# Substitutions in an antibody Fv against a DUF6883 protein

The target is a DUF6883 domain-containing protein from Cyanophyceae, possibly just one domain of it. The site spans helices, strands and loops, and mixes charged, polar and hydrophobic side chains.

Target sequence: MKLTSNLVIQDEKLTKYLLVYHAESDKSGYLALAGYSLDNWEVLKSDIIKAMEVAEIAKVKQTNWGIQFEVKSEWYGPNGRLIKVITIWQQDEGSDSVRFITLKPDRSQEK

Starting heavy-chain and light-chain variable domains: VH: QVQLVQSGAEVKKPGASVKVSCKASGYTFTSYAIHWVRQAPGQGLEWMGYIRIKNGETKYNEKFRGKATMTSDTSASTAYMELSSLRSDDTAVYYCARGISTTRYLAYWGQGTTVTVSS VL: DIVMTQSPSTLSASVGDRVTITCKASQDVILFFAWYQQKPGKAPKLLISDAVILHSGVPSRFSGSGSGTEFTLTISSLQPDDFATYFCQQRSESLMTFGQGTKLEIK

Predicted structure:
Amino acid sequence: MKLTSNLVIQDEKLTKYLLVYHAESDKSGYLALAGYSLDNWEVLKSDIIKAMEVAEIAKVKQTNWGIQFEVKSEWYGPNGRLIKVITIWQQDEGSDSVRFITLKPDRSQEK
Amino acid sequence: QVQLVQSGAEVKKPGASVKVSCKASGYTFTSYAIHWVRQAPGQGLEWMGYIRIKNGETKYNEKFRGKATMTSDTSASTAYMELSSLRSDDTAVYYCARGISTTRYLAYWGQGTTVTVSS
Amino acid sequence: DIVMTQSPSTLSASVGDRVTITCKASQDVILFFAWYQQKPGKAPKLLISDAVILHSGVPSRFSGSGSGTEFTLTISSLQPDDFATYFCQQRSESLMTFGQGTKLEIK
């Protein structure tokens, strides 16, 4: 099943979180391998949204606050390298939109 | 324009009960849950639970199960929280609050109701 | 239950200072995290949602960062209006829990 709702990615999730170095649970280093940085954060936003058009929902979690979705995706980044991710989304209770929460590396098929 | 207006301060003796009201305006009351948050004097915030106005469903923080009862009156756009078997350590400010529609965070708060339990 | 531990419990600072308050979660809460400000006798006000998103009407000197288990609220240049108590909050699962609070006092 595909994530077909109204998708929302708040810009701060990219500019203040994903592409900013963190000492723990850093995402920026992984994303940099595919050519993403603060300089091209809009490309990352567009690529995530495009990937959701074809990717299938891997996991659905019912919570007290709404429904969480995990989506496995892979695509080629701006430097031509393949990136594999799990994106996490939330449809808040009473909302018709699905907001982006985070992503993490998809290491399920590592050699 | 979203407003939550709570009932006035209460002074009670141990063993009594109290019912705090929270009247909502400026939005469709049935579309949101009402949360209750307690703050004892000089202490932090404690989430007590919520009531989903649409269907009356409640969820309580385990600490307050059996102590607090959350109800609503849709025709009056009012949520209620009743505390039973009051003790001196129930003395606190009690807030009602509502989340924002695109997030689950408490963006709208009532002014608080002080409940004082003393012998 | 997810325990939220703030540090420091009390912070003394001067107008114009850069101030940092930390909150640690006992479990990974991803970005299901918020900061609130509370002044004496007033209800809390939402400052930051989803760890990094400034709530409408909140001054830009406030910023949030972190993810997972460690989160930070920063005030870049402290103003007189900012002396208050600050609470963190997690909301990753069925329960909502707050930190114990950090009181920011004028030095």
């Amino acid at each position: 099943m595909k994530l077909t709702s109204n998708l929302v990615i708040q810009d701060e999730k990219l500019t203040k979180y994903l592409l900013v170095y963190h000492a723990e649970s850093d995402k920026s280093g992984y994303l940099a391998l595919a050519g993403y940085s603060l300089d091209n954060w809009e490309v990352l936003k567009s690529d995530i949204i495009k990937a959701m058009e074809v990717a299938e929902i891997a996991k659905v979690k019912q919570t007290n606050w709404g429904i969480q979705f995990e989506v496995k995706s892979e695509w080629y980044g701006p430097n031509g390298r393949l990136i594999k991710v799990i994106t996490i989304w939330q449809q808040d209770e009473g909302s018709d939109s699905v907001r982006f929460i985070t992503l993490k590396p998809d290491r399920s098929q590592e050699k | 324009q979203v407003q939550l207006v709570q009932s006035g301060a209460e002074v009670k003796k141990p063993g009594a009960s109290v019912k705090v009201s929270c009247k909502a305006s400026g939005y469709t009351f049935t579309s949101y849950a009402i949360h209750w948050v307690r703050q004892a004097p000089g202490q932090g915030l404690e989430w007590m639970g919520y009531i989903r106005i649409k269907n009356g469903e409640t969820k309580y923080n385990e600490k307050f199960r059996g102590k607090a009862t959350m109800t609503s009156d849709t025709s009056a756009s009012t949520a209620y929280m009743e505390l039973s078997s009051l003790r001196s350590d129930d003395t606190a400010v009690y807030y009602c609050a509502r989340g924002i529609s695109t997030t689950r965070y408490l963006a709208y708060w009532g002014q608080g109701t002080t409940v004082t339990v003393s012998s | 239950d997810i325990v939220m531990t703030q540090s420091p419990s009390t912070l003394s600072a001067s107008v114009g200072d850069r101030v940092t308050i930390t909150c640690k979660a006992s479990q990974d809460v991803i970005l299901f995290f918020a900061w609130y400000q509370q002044k004496p006798g007033k209800a809390p006000k939402l400052l930051i949602s989803d760890a990094v998103i400034l709530h409408s009407g909140v001054p830009s000197r406030f910023s949030g960062s972190g993810s997972g288990t460690e989160f930070t609220l920063t005030i870049s240049s402290l103003q007189p209006d900012d002396f208050a108590t600050y609470f963190c909050q997690q909301r990753s699962e069925s329960l909502m829990t707050f930190g114990q609070g950090t009181k920011l006092e004028i030095k």

On the target, the site includes helical K13 and Y17, loop residues N64, W65 and E93, and strand residues Q68, Q90, D92, R99 and I101. Numbering is sequential along each chain and follows no antibody scheme.

Nothing here is measured: every structure and every effect on binding is predicted. Each variant is made from, and compared with, the working design, meaning the best so far.

## 1. Heavy-chain Y50Q and R104G

What happens to binding when the binder carries heavy-chain Y50Q and R104G? Predicted binding improves, and both substitutions enter the working design.

Heavy-chain Y50 hydrogen-bonds to target N64 and packs against it and W65, while Q50 only grazes them. Glycine gives up the arginine's salt bridge to target D92, but also removes a positive charge beside target R99. That relief may outweigh the lost contacts, though neither substitution is tested alone.

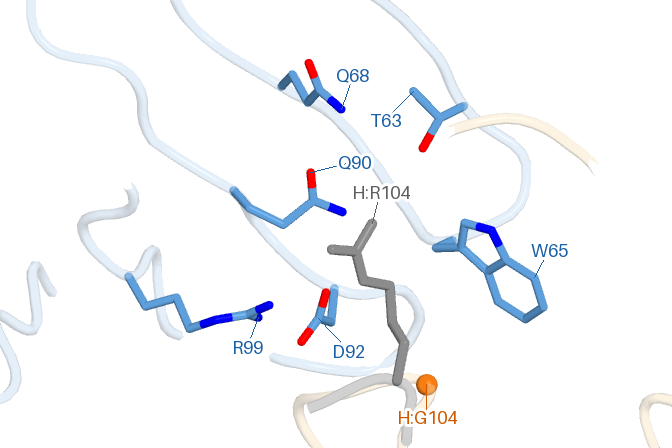
Heavy-chain R104G, with the old side chain gray, the new residue orange, and target residues including W65, D92 and R99 blue. Each close-up shows one of several predicted models, with close polar atoms joined by dashes; only those that persist from model to model count as bonds in the text.

## 2. Light-chain L31E and F33L

Do light-chain L31E and F33L make this a weaker binder? Yes, it is predicted to be weaker, and the working design stands.

Light-chain L31 rests against target K13, Y17 and I101. Glutamate salt-bridges K13 and hydrogen-bonds to Y17 but leaves I101, and light-chain D50 loses its own bridge to K13. New hydrogen bonds elsewhere apparently do not compensate. Neither residue at light-chain position 33 makes a lasting target contact.

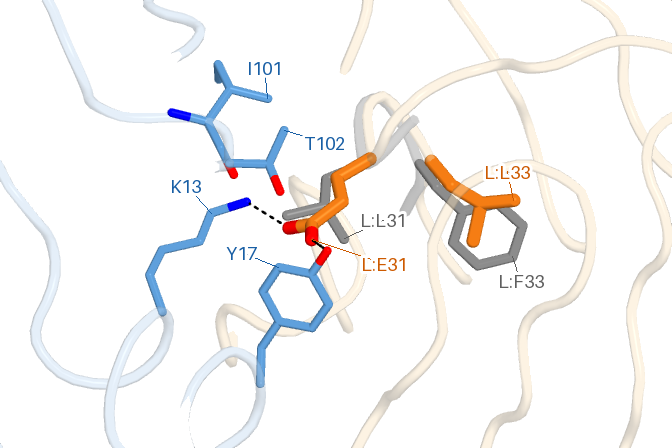
Light-chain L31E and F33L with target K13, Y17, I101 and T102.

## 3. Light-chain L31D and S92G

Is the light-chain L31D and S92G variant going to bind worse? Yes, worse in the prediction, so it is set aside.

Aspartate pairs with target K13 and touches Y17, but lacks the leucine's contact with I101. Light-chain position 92 only brushes the target before and after. Lost hydrophobic packing may be the cost, although glycine could also loosen its loop.

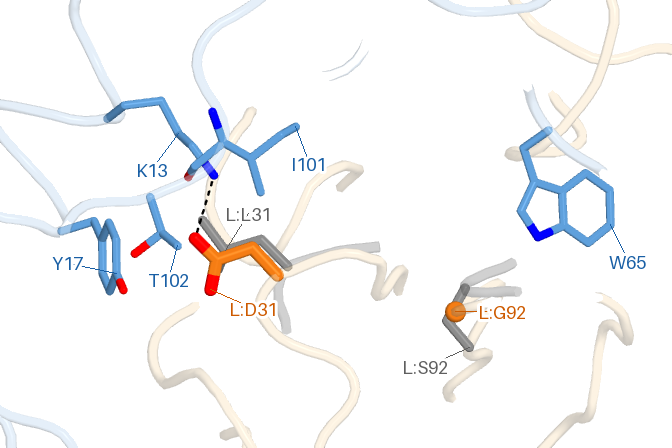
Light-chain L31D and S92G with target K13, Y17, W65 and I101.

## 4. Heavy-chain G104Y and light-chain L31Y

What happens to affinity when heavy-chain G104Y and light-chain L31Y are introduced? Predicted affinity falls sharply, and neither is kept.

Heavy-chain Y104 reaches target D92 and E93, which glycine does not, and hydrogen-bonds to the E93 backbone. Light-chain Y31 retains target Y17 but loses K13 and I101. Either ring may be too bulky for its position.

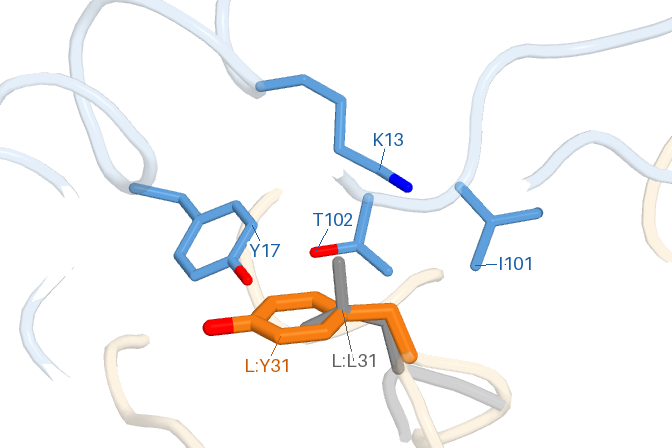
Light-chain L31Y with target K13, Y17, I101 and T102.

## 5. Light-chain L31M and S94D

What happens to binding with light-chain L31M and S94D? Binding is expected to improve, and both join the working design.

Flexible, nonpolar methionine preserves the leucine's packing against target K13, Y17 and I101. Aspartate keeps the serine's backbone hydrogen bond to target N64, adding packing and a bond to that residue's backbone. Light-chain S67 also gains a hydrogen bond to target Y17. The benefit could come from either substitution.

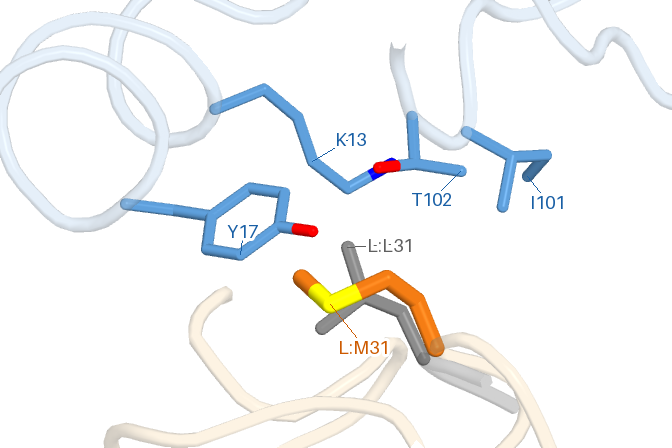
Light-chain L31M with target K13, Y17, I101 and T102.

## 6. Heavy-chain Q50Y and G104Y

Might heavy-chain Q50Y and G104Y weaken the binder? Yes, it is predicted to be much weaker, and both are dropped.

Heavy-chain position 50 trades a hydrogen bond with target N64 for packing against W65, and heavy-chain Y104 reaches target D92. Meanwhile, heavy-chain H35 loses target W65, and heavy-chain R52 loses a hydrogen bond to target N64. The added bulk may disturb the fit around this target loop.

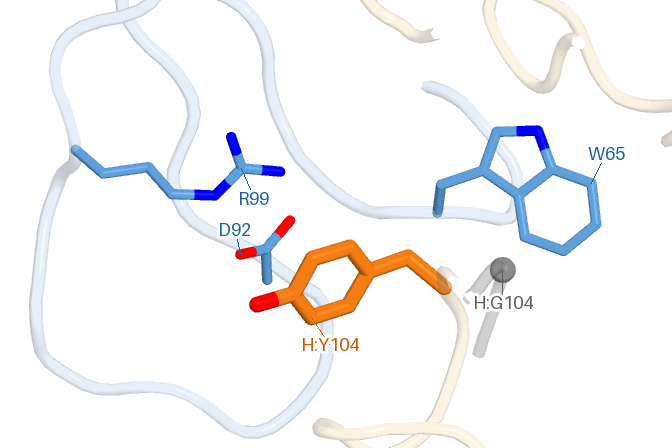
Heavy-chain G104Y with target W65, D92 and R99.

## 7. Heavy-chain G104W and light-chain D94S

Will the variant with heavy-chain G104W and light-chain D94S bind worse? Yes, modelled binding is worse, so the working design stays.

Tryptophan lies against target W65 and D92, where glycine hardly makes contact. Serine gives up the aspartate's extra hold on target N64, and light-chain S67 loses its bond to target Y17. Those losses, the larger ring, or both may be responsible.

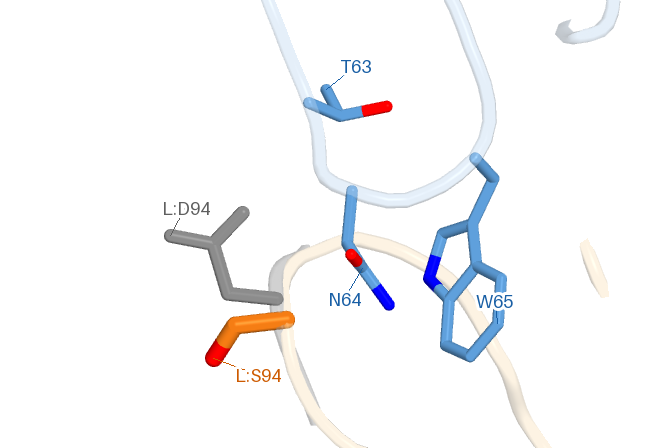
Light-chain D94S with target T63, N64 and W65.

## 8. Light-chain M31E and L95P

What happens to affinity with light-chain M31E and L95P? Computed affinity falls steeply, and the pair is discarded.

Glutamate again gives up target I101 and pairs with K13, while light-chain D50 loses that lysine. Proline removes the leucine's faint contact with target W65, and heavy-chain H35 loses W65 too. Proline's constrained backbone may reshape the light-chain loop beside this tryptophan.

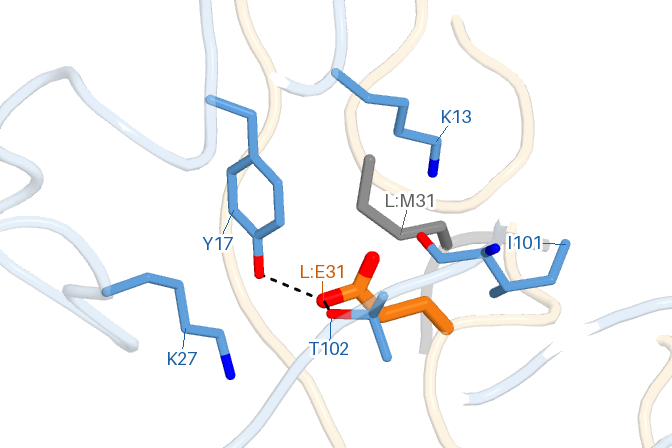
Light-chain M31E with target K13, Y17, K27, I101 and T102.

## 9. Heavy-chain H35F and R52H

How does binding respond to heavy-chain H35F and R52H? Predicted binding deteriorates, and neither is carried forward.

Phenylalanine packs against target W65, as heavy-chain H35 does. Heavy-chain R52 hydrogen-bonds to target N64 and salt-bridges E93, whereas its shorter, mostly neutral replacement offers only a hydrogen bond to E93. Lost reach and charge are a plausible cause, though not an isolated one.

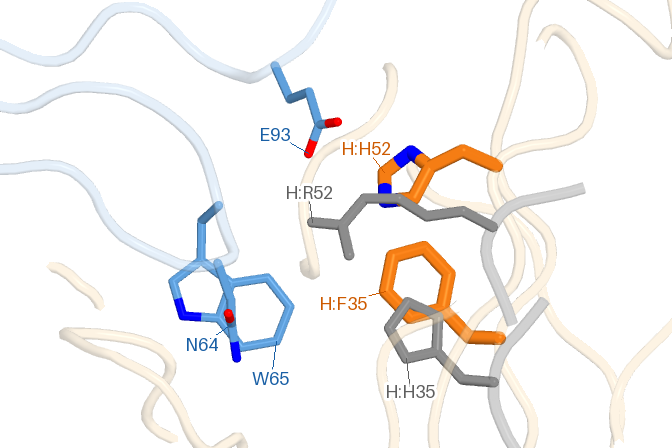
Heavy-chain R52H and H35F with target N64, W65 and E93.

## 10. Light-chain V52R

Does light-chain V52R make a weaker binder? Yes, a far weaker one by prediction, so valine stays.

Valine sits against target E12 and K13, while arginine lies against Y17 instead. Light-chain M31 and D50 both lose their packing with target K13, and the D50 salt bridge to it breaks. A long, positive side chain seems to disrupt the cluster around this lysine.

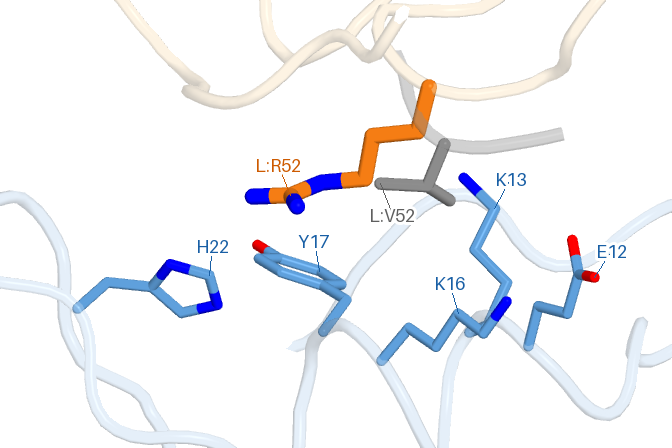
Light-chain V52R with target E12, K13, K16, Y17 and H22.

## 11. Heavy-chain T102K

Is the heavy-chain T102K variant going to bind worse? No, it is predicted to bind about equally, and the working design keeps threonine.

Threonine only skims target D92, while lysine packs against E93 and G94. No salt bridge forms despite the opposite charges, which may be why the added contact brings no clear gain.

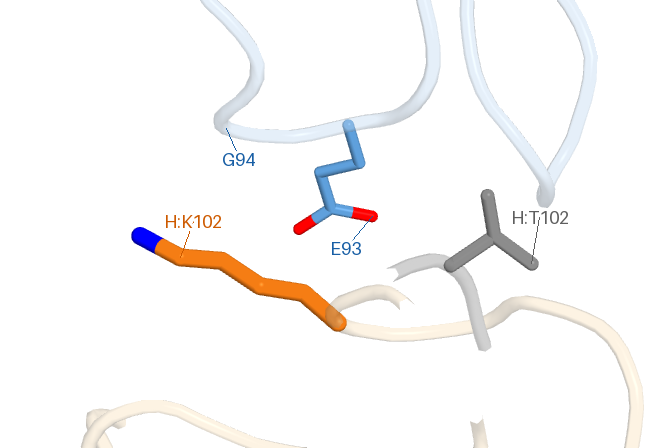
Heavy-chain T102K with target E93 and G94, the old binder overlaid on the new pose.

## 12. Heavy-chain S101N

What happens to affinity when heavy-chain S101N is introduced? Predicted affinity holds steady, and serine is retained.

Serine makes marginal contact with target D92, and asparagine has no consistent partner. With either small polar residue, this position appears to contribute little.

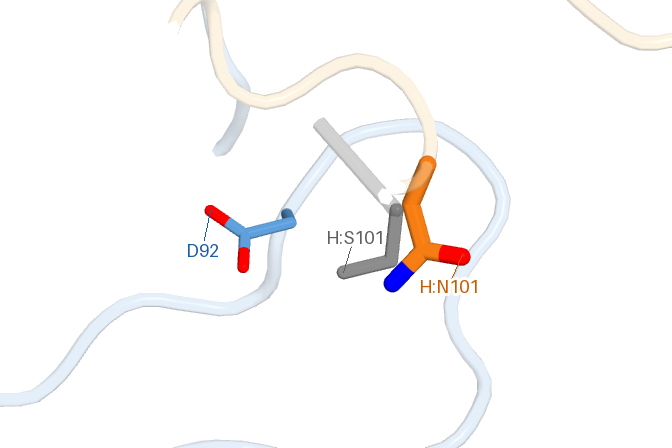
Heavy-chain S101N with target D92.

## 13. Light-chain M31E

What happens to binding when the binder carries light-chain M31E alone? Binding is expected to deteriorate, so methionine stays.

Glutamate salt-bridges target K13 and hydrogen-bonds to Y17 and T102, but forfeits the methionine's packing against I101. Light-chain D50 again loses its bridge to target K13, and light-chain V52 loses target E12. This substitution is unfavorable by itself, probably because it sacrifices nonpolar contact to reach a lysine that already has a partner.

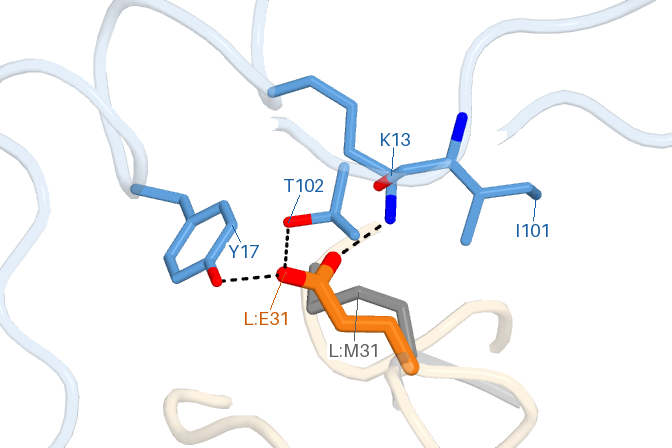
Light-chain M31E with target K13, Y17, I101 and T102.

## 14. Heavy-chain T103Y and light-chain D50W

Would heavy-chain T103Y and light-chain D50W weaken the binder? Yes, modelled binding is much weaker, and both are rejected.

Heavy-chain position 103 shifts its packing from target W65 to D92 and R99. Light-chain W50 touches target K13, R99 and I101, but cannot reproduce the aspartate's salt bridges to K13 and R99. Light-chain M31 also loses target I101. Removing the acid between these positive residues likely contributes.

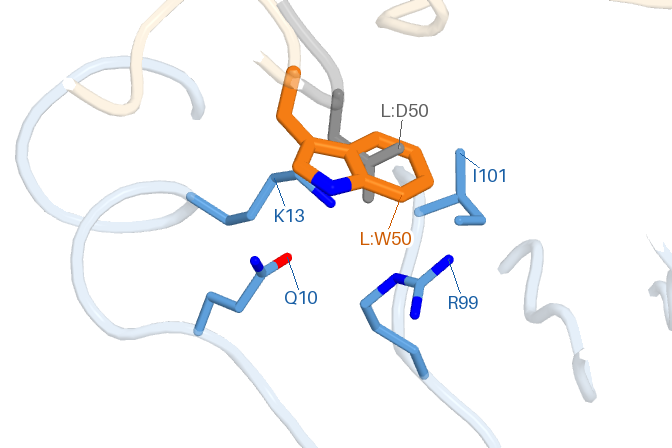
Light-chain D50W with target Q10, K13, R99 and I101.

## 15. Light-chain R91Y and D94S

Will the light-chain R91Y and D94S variant bind worse? Yes, it is computed to bind worse and is not adopted.

Tyrosine preserves the arginine's packing and backbone hydrogen bond with target W65, and removes a like charge near R99. Serine loses the aspartate's hydrogen bonds to target N64. As in variant 7, a looser hold on N64 is a possible cause, but D94S again has a companion substitution.

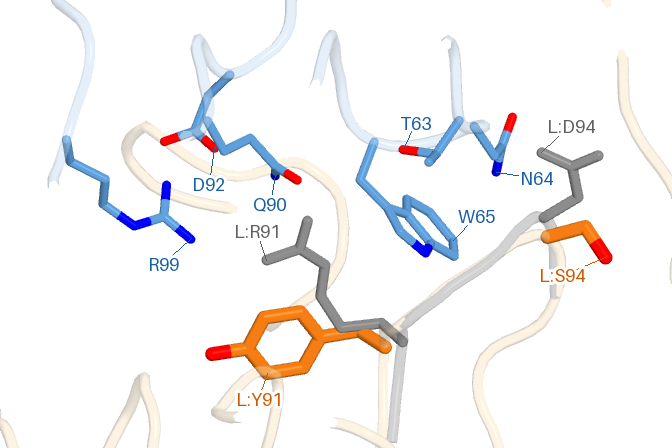
Light-chain R91Y and D94S with target N64, W65, D92 and R99.

## 16. Heavy-chain Q50N and light-chain R91N

What happens to affinity with heavy-chain Q50N and light-chain R91N? Predicted affinity stays about level, and the working design is unchanged.

The shorter heavy-chain N50 loses a hydrogen bond to target N64, as does heavy-chain R52. Light-chain N91 keeps the packing and backbone bond with target W65 without placing a positive charge near R99. These effects may cancel, or each may be small.

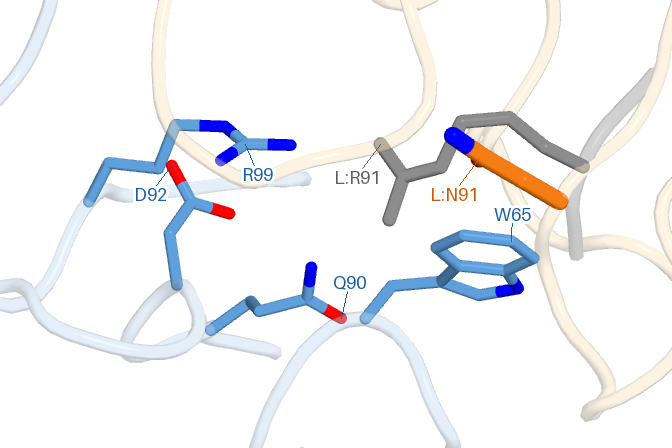
Light-chain R91N with target W65, Q90, D92 and R99.

## 17. Light-chain F32Y

How does binding respond to light-chain F32Y? Predicted binding improves, and the substitution enters the working design.

Phenylalanine packs against target Q68, Q90 and I101. Tyrosine keeps the packing with Q90 and I101 and hydrogen-bonds to both glutamines. Its hydroxyl appears to suit the polar amides while the ring still covers the nonpolar surface.

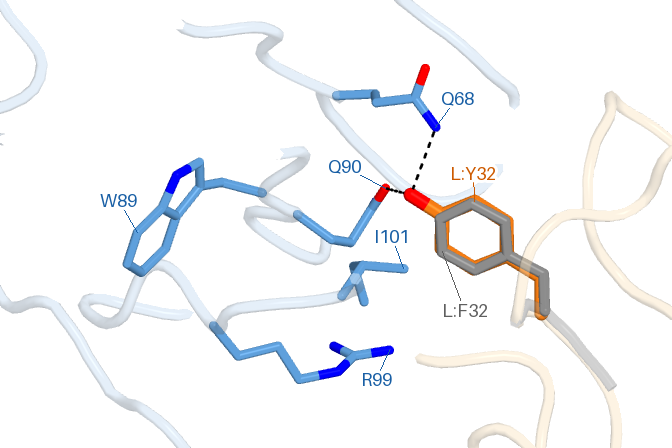
Light-chain F32Y with target Q68, W89, Q90, R99 and I101.

## 18. Light-chain R91Y and M96D

Do light-chain R91Y and M96D make a weaker binder? Yes, it is predicted to be far weaker, and neither is kept.

Tyrosine retains the backbone bond to target W65, but loses the arginine's packing there and the salt bridge it now makes with D92. Aspartate scarcely reaches W65, which methionine packs against. Light-chain E93 and D94 also lose polar contacts across target K61, N64 and W65. A charge replacing nonpolar contact beside the tryptophan may unsettle the whole loop.

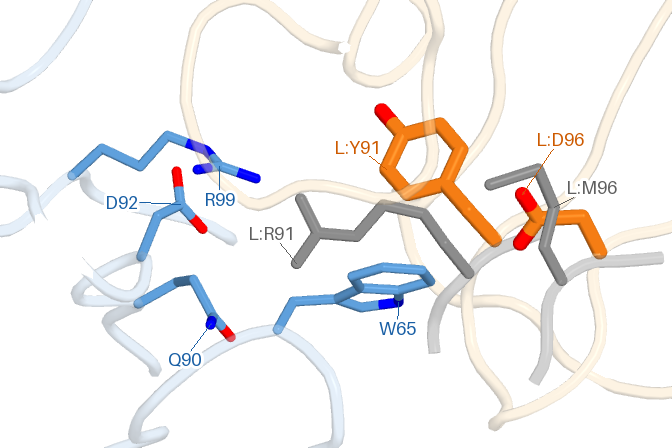
Light-chain R91Y and M96D with target W65, Q90, D92 and R99.

## The resulting design

Variant 17 is the overall best, combining heavy-chain Y50Q and R104G with light-chain L31M, F32Y and S94D. It is predicted to bind far better than the start, and its interface is modelled with confidence.

Final sequence: VH: QVQLVQSGAEVKKPGASVKVSCKASGYTFTSYAIHWVRQAPGQGLEWMGQIRIKNGETKYNEKFRGKATMTSDTSASTAYMELSSLRSDDTAVYYCARGISTTGYLAYWGQGTTVTVSS VL: DIVMTQSPSTLSASVGDRVTITCKASQDVIMYFAWYQQKPGKAPKLLISDAVILHSGVPSRFSGSGSGTEFTLTISSLQPDDFATYFCQQRSEDLMTFGQGTKLEIK

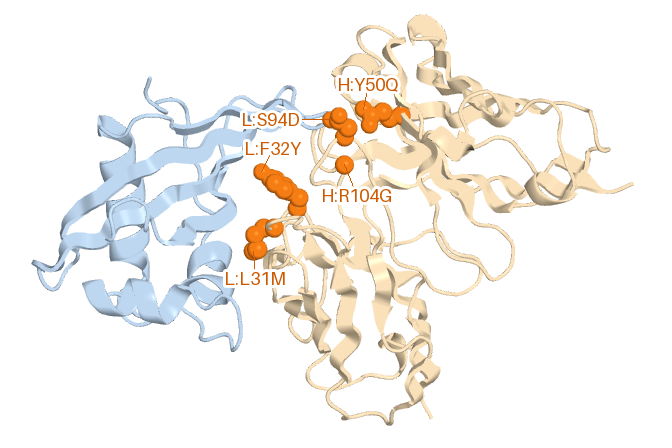
The whole final complex, with the target pale blue, the binder pale orange, and side chains that differ from the start as orange spheres.

## What this target wants

Around target K13, Y17 and I101, the predictions favor a flexible nonpolar residue at light-chain position 31, compact light-chain V52, and acidic light-chain D50 bridging target K13 and R99. Light-chain Y32, joining ring packing to hydrogen bonds with target Q68 and Q90, is the only gain traced to a single substitution.

At the target's N64 and W65 loop, they favor polar partners for the asparagine (heavy-chain Q50 and R52, light-chain D94) and packing partners for the tryptophan (heavy-chain H35, light-chain R91 and M96). Heavy-chain R52 also pairs with target E93, and light-chain E93 with target K61. Glycine is the preferred choice among those tried at heavy-chain position 104, while heavy-chain positions 101 and 102 tolerate the substitutions tested.

The predictions argue directly against glutamate at light-chain position 31 and arginine at light-chain position 52. Paired substitutions also caution against aromatics at heavy-chain position 104, aspartate or tyrosine at light-chain position 31, and giving up heavy-chain R52 or light-chain D50, D94 or M96. A new contact is best weighed against what its neighbors lose.